# Shaping a minibinder for a TetR-family regulator

The target was a TetR-family transcriptional regulator from Actinomycetaceae.

Target sequence: MQSKRRTGEELLDALAAAIMAELTEHGYQNLTFEGVARRAKTSKPVLYRRFTTRSEMVTFAAVRTAPTFLTELQGSTSLRKDFQNLVNVLQRWMEHIEIVTVLGVLSEASPQQREHFSAVTVHPGLVAVTRLYRAAIARGELSEAVLDPFYVRFPMLLLLADILTRGKVDKTELMKLVDRVIIPRLTTL

Starting binder: MSEEEYKIFIKFLKDNLTKEDFDLVLEFMTEDQLNNWQEYDAYSVVREYGLDTKDYDDFVDEELAKQ

This is the structural model for those sequences.
Amino acid sequence: MQSKRRTGEELLDALAAAIMAELTEHGYQNLTFEGVARRAKTSKPVLYRRFTTRSEMVTFAAVRTAPTFLTELQGSTSLRKDFQNLVNVLQRWMEHIEIVTVLGVLSEASPQQREHFSAVTVHPGLVAVTRLYRAAIARGELSEAVLDPFYVRFPMLLLLADILTRGKVDKTELMKLVDRVIIPRLTTL
Amino acid sequence: MSEEEYKIFIKFLKDNLTKEDFDLVLEFMTEDQLNNWQEYDAYSVVREYGLDTKDYDDFVDEELAKQ
């Protein structure tokens, strides 16, 4: 007999699928708890037990179905190749959920919900960067100075700012940031 | 998550991650954030580190059964 946790995982998968389908069909601004409940073949109380707002619902579903940074970023032989792979993961993330949806989620988020959003989206990226740095240090490409929290956040801050202000992922422009700013700064520490 | 569930989650990560990865989880998450997390957030972390959510479910069941 399956455990209650495995049954719970099935419900969470069904909720995430329904939320993503409603998002695709109606867009963030028209997504409702009733529409999600109907598509998931469940009730609004089941949803309200887990989510207070649609911002929370969409964050949950996006994260649950998105590419993961750590499993997608496997070892390579160079820092530049690692950053290319990071940019590729960011592109797949933005193909998974449109930037206009991310902006909608953030515009409706309380300060606490914004912290939660960061913890489940940006922080895994920071862990991935830390792993990339440690591998580069072991190869002799970077000094341990890059492990300062400021420099761990540095690439993600620049890459995400370009994506948000441009409204899309442009890998050529992101790699210009990597080649002209990020790597030169990291290698001169 | 309940305090008991949180402790079980943290023990699972400690038992299954390298020390470096475990320290990073704790570094990037405050205790206040973790105390306000839902069960589905724990699954997200398990997935992110390439761990098996079925193994996590079994571990939780085993730990709770010890009470």

Every structure and binding outcome you will see was predicted by computation, and none was measured.

## Helices 2 and 3 and their neighbours

We began with the binder substitutions L24F, E39L, D57P and L64M. L24 had rested against the target's V127 and T130, E39 and D57 lay against its R5, and L64 had no lasting partner. With these changes, the binder was predicted to hold the target far less firmly. No reliable bound arrangement emerged. Losing E39's salt bridge or putting proline into helix 5 may have hurt, but we could not separate the effects. The starting sequence remained our working design.

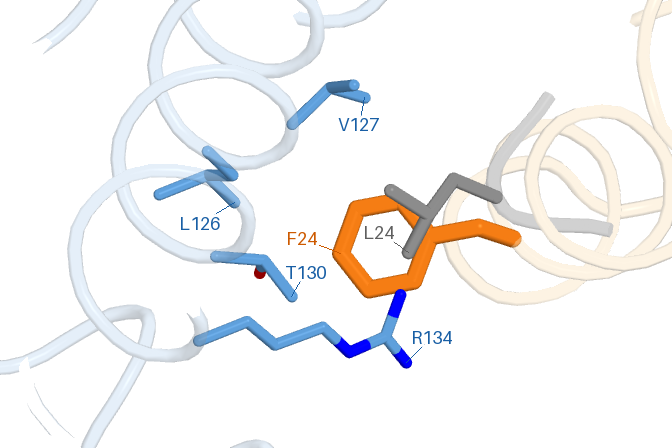
L24F beside target L126, V127, T130 and R134, with the old side chain gray, the new one orange and target residues blue. Throughout, dashed lines are the polar contacts of just the one model drawn; a bond that most other predictions lack is treated as absent in the text.

Next came N36R, W37Y and Y49F. The binder's N36 had grazed target Q112, W37 had brushed H116 and A119, and Y49 lay against L70 and V127. Engineered into the working design, these substitutions roughly preserved predicted binding. R36 formed a salt bridge with target E115, Y37 hydrogen-bonded to the A119 backbone, and F49 kept its nonpolar partners, suggesting the hydroxyl was dispensable. We kept the starting sequence.

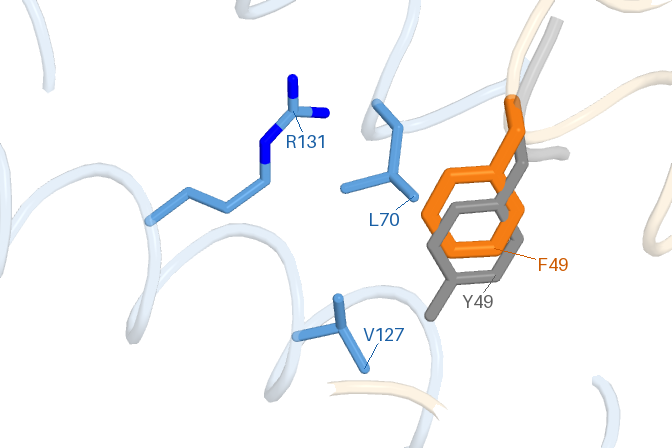
Y49F beside target L70, V127 and R131.

Then we tried M29W, at a binder loop residue that just reached target A119. This variant showed essentially unchanged predicted binding. The tryptophan hydrogen-bonded to the A119 backbone and lay against H123, while binder F28 traded side-chain contact with H123 for V152. Perhaps gains and losses cancelled, and we did not adopt it.

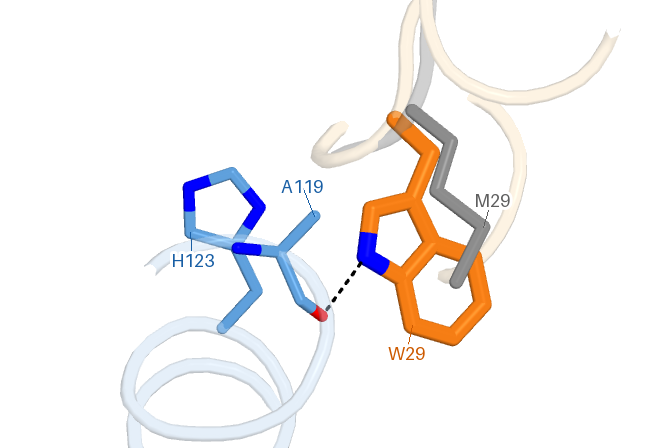
M29W beside target A119 and H123.

What about M29W, N36R, W37Y and Y49F together, replacing those same residues near target Q112, H116, A119, L70 and V127? Due to the combination, the modelled interaction was reinforced. W29 now spread across target H123, P124 and V127, Y37 covered H116, A119 and V120, and binder Q33 hydrogen-bonded to E115. Since neither subset had helped, the rings probably fitted this helical surface better together. All four entered the working design.

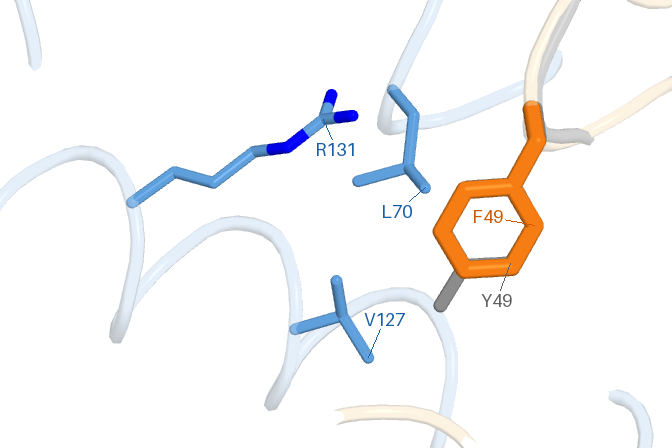
Y49F with target L70, V127 and R131.

We then made F28T, R36L, E39D and Y40F. Binder F28 had nestled among target H123, L126, V127 and V152, R36 skimmed Q112, E39 paired with R5, and Y40 touched L12, F51 and F60. The predicted consequence was greatly weakened binding. The complex could not be modelled with confidence. Small, polar threonine seemed a poor substitute for a well-surrounded ring, though any of the changes could have contributed. We dropped them.

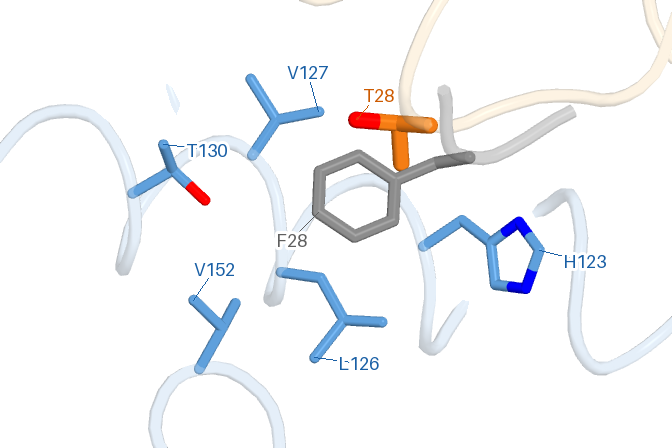
F28T beside target H123, L126, V127, T130 and V152.

The next variant carried E31L, Y40M and T53P. Binder E31 had no regular partner, Y40 sat against target L12, F51 and F60, and T53 hydrogen-bonded to E9. With these substitutions, the modelled binder held the target much less firmly. None of the new residues kept a persistent contact, and binder F28 and Y37 lost V152 and V120, respectively. Proline could not reproduce threonine's hydrogen bonding, which was one possible cause. The working design stood.

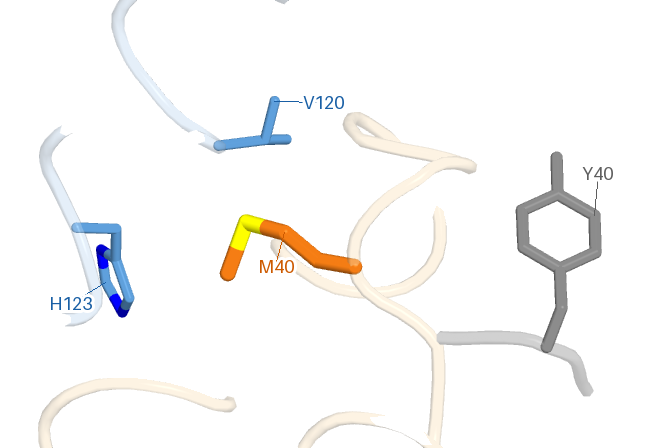
Y40M near target V120 and H123, with the old binder overlaid on the new pose.

Then came F28H, R36K, Y40H and D58N. Binder F28 and Y40 had occupied the patches around target L126 and F60, R36 grazed Q112, and D58 was unpaired. Engineered into the working design, this set loosened predicted binding. H28 hydrogen-bonded to target T130 but lost V152, H40 kept tyrosine's partners, and K36 and N58 stayed unengaged. Polar histidines may have suited these greasy patches less well, and we discarded the set.

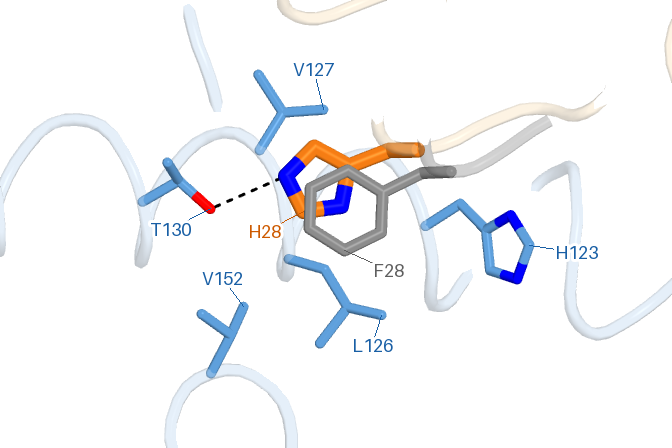
F28H beside target H123, L126, V127, T130 and V152.

## Helix 4 and the surrounding contacts

We turned to V45F, at a binder position with no sustained contact with the target. This variant showed improved predicted binding. The phenylalanine made no lasting contact either, so direct contacts did not explain the gain. Elsewhere, binder R47 reached target T68 and the A66 backbone and no longer crowded the like-charged R64, while D58 paired with R6. The ring may have adjusted the binder's own packing. We carried V45F forward.

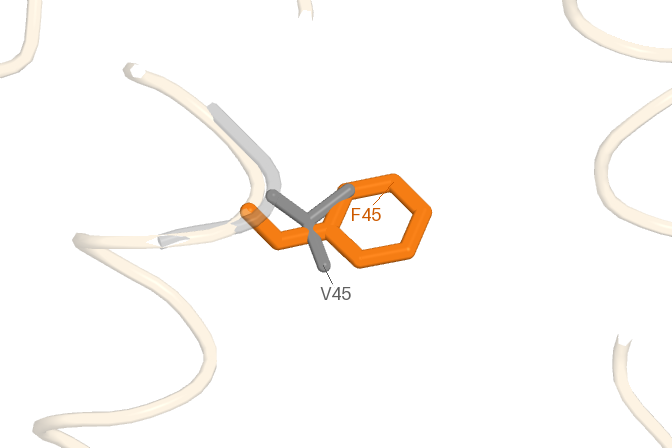
V45F, with no target residue near enough to be drawn.

Next we tried F28G, E39D and V60A. Binder F28 had lain against target L126, V127 and V152, while E39 brushed R5 and V60 leaned on it. Due to these substitutions, the computed interaction was undermined. G28 kept the backbone hydrogen bond to target H123 but lost the ring's contacts, D39 merely grazed T7, and A60 shifted to R6. Lost nonpolar burial was a plausible cause, and we kept none of them.

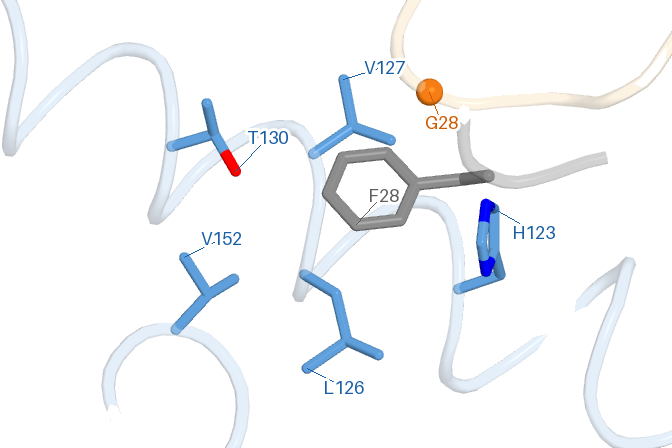
F28G beside target H123, L126, V127, T130 and V152.

Another variant combined E27Q, Q38K and Y40M. Binder E27 and Q38 had no consistent partners, while Y40 touched target L12, F51 and F60 and hydrogen-bonded to the R50 backbone. The predicted consequence was strengthened binding. Q27 just reached target R134, K38 stayed free, and M40 settled among F60, V63, H116 and V120. Binder D41 also gained F60 and R64. Flexible methionine may have fitted this site well, but it had appeared in a much weaker variant too, so any benefit probably depended on context. All three joined the working design.

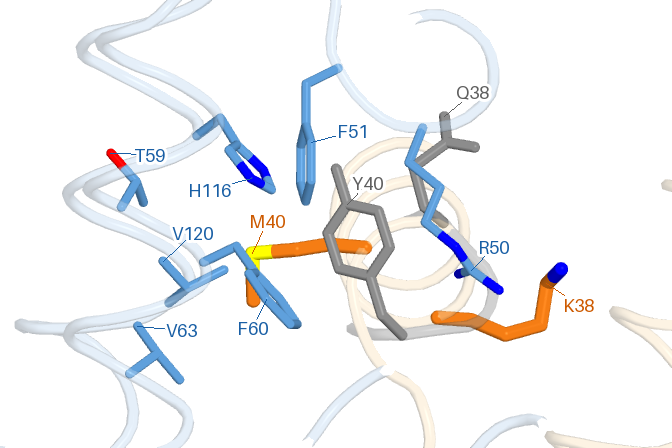
Y40M and Q38K with target R50, F51, T59, F60, V63, H116 and V120.

We followed with D21A, L24E, S44Y and E48L. Binder D21 had formed a salt bridge with target R131, L24 touched V127 and T130, and S44 skimmed V63 and R64. E48 lay along target T68 to L70 and against P124, hydrogen-bonding to the F69 and L70 backbone. With this set, the binder was predicted to grip far less firmly. E24 took over the R131 salt bridge and Y44 reached V63 and V120, but L48 lost the backbone bonds, and binder M40 lost V63, H116 and V120. The new contacts apparently could not compensate, so we set these changes aside.

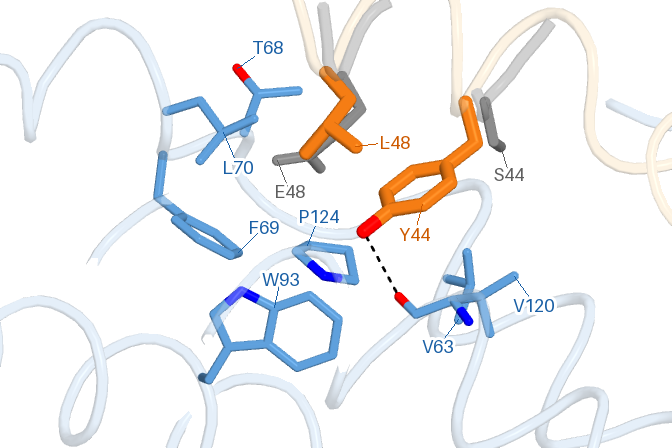
E48L and S44Y with target V63, T68, F69, L70, W93, V120 and P124.

## The rim near target R5 and E9

Out on helix 5 we tried L64I, where the binder's leucine had no enduring contact. Engineered into the working design, it left predicted binding about the same. I64 brushed target R5, and binder D61 paired with that arginine. A similar side chain at the periphery probably mattered little, and we retained leucine.

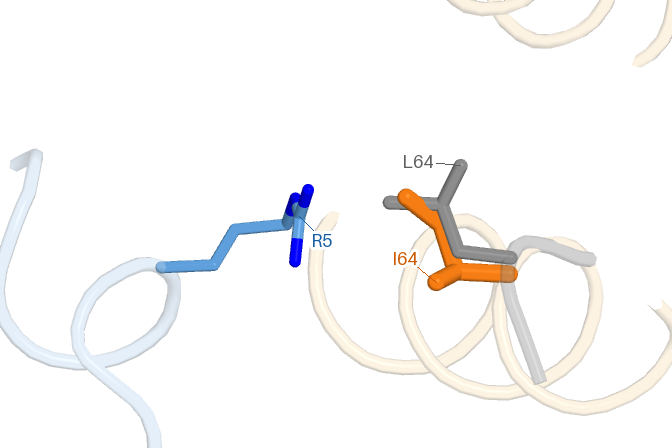
L64I beside target R5.

Then came Y43F, at a binder ring resting on target E9 and L12. This variant showed virtually unchanged predicted binding. Phenylalanine kept both partners, suggesting that the ring did the work without needing the hydroxyl. Tyrosine stayed in the working design.

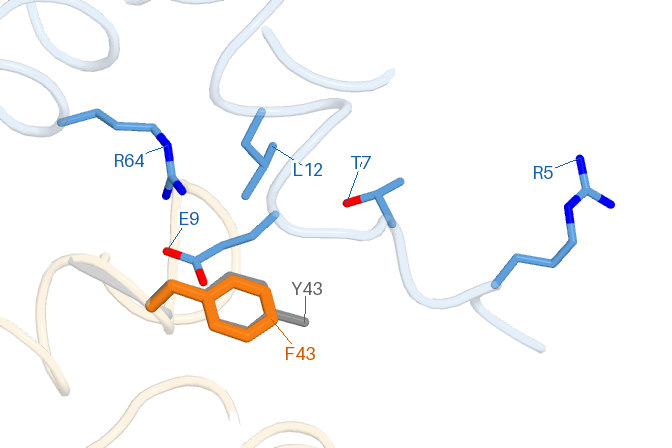
Y43F beside target R5, T7, E9, L12 and R64.

## The face around target R131

We next made D21N, at the binder aspartate paired with target R131. Due to this single substitution, the modelled interaction was severely undermined. N21 only grazed the arginine, and farther away binder M40 lost V63 and H116. Asparagine is nearly the same size but neutral, so the charge probably helped hold the whole binder in register. We kept aspartate.

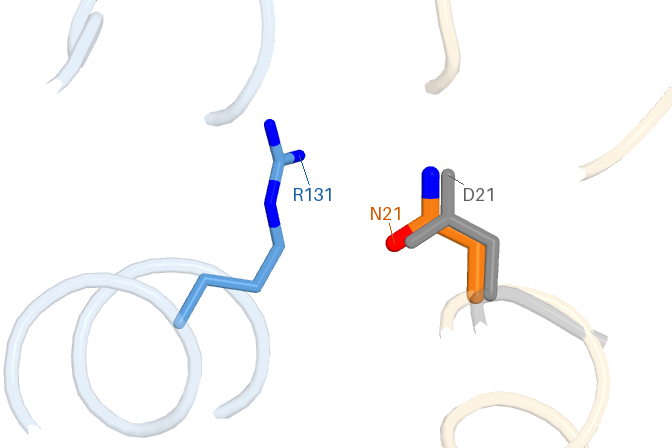
D21N beside target R131.

We also tried E5H, L24I, R36L and R47I. Binder E5 had formed a salt bridge with target R5, L24 rested on V127 and T130, R36 skimmed Q112 and H116, and R47 brushed R64, T68 and T71. The predicted consequence was sharply weakened binding. H5 lost the salt bridge, I24 added target R134, L36 leaned on H116, and I47 stayed marginal. Binder F28 lost V127, and M40 lost V63 and V120. Both the missing charge pair and the disturbed packing could have contributed, and we rejected the set.

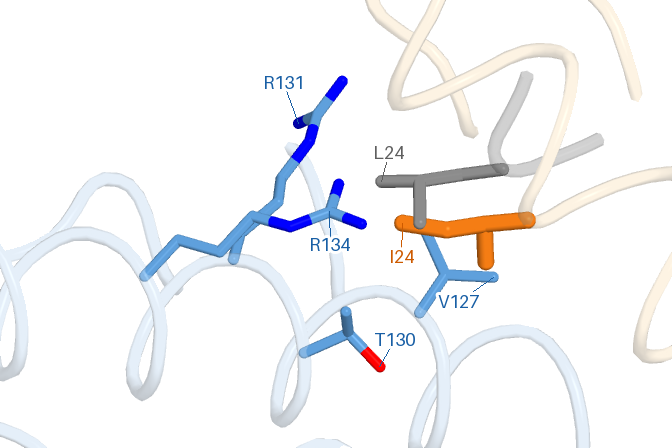
L24I beside target V127, T130, R131 and R134.

## What this surface asked of a binder

The best design carried E27Q, M29W, N36R, W37Y, Q38K, Y40M, V45F and Y49F. Its interface was confidently modelled, and it was predicted to bind far better than the starting binder.

Final binder: MSEEEYKIFIKFLKDNLTKEDFDLVLQFWTEDQLNRYKEMDAYSFVREFGLDTKDYDDFVDEELAKQ

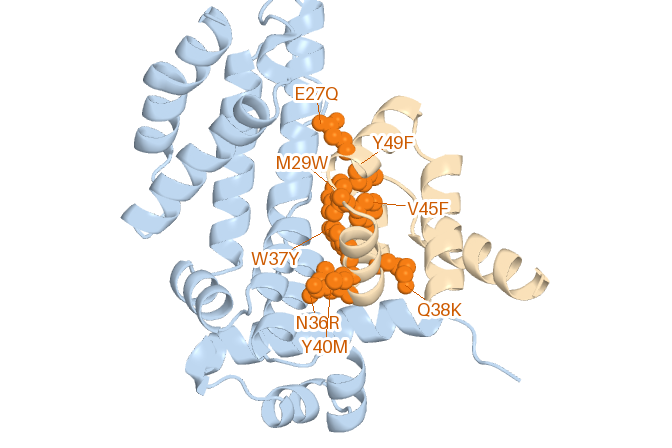
The final complex, with the target pale blue, the binder pale orange and side chains that differ from the start as orange spheres.

So what did the predictions favor? The clearest preference was a negative charge at binder position 21, facing target R131. They also favored broad, largely nonpolar coverage of the target from A119 to T130, supplied by binder L24, F28, W29, Y37 and F49. Binder M40 suited the site between target F60 and V120 in its final context, while phenylalanine at 45 seemed to help indirectly.

Binder E48, bonded to the target's F69 and L70 backbone, and E5, paired with target R5, looked worth keeping, though neither was changed alone. Binder positions 43 and 64 tolerated conservative swaps.

The predictions argued against neutralizing D21 and, less directly, against small or polar residues at 28 and prolines in helix 5. Above all, they favored neighbouring side chains that fitted together, since extra contacts at one position often brought no predicted gain.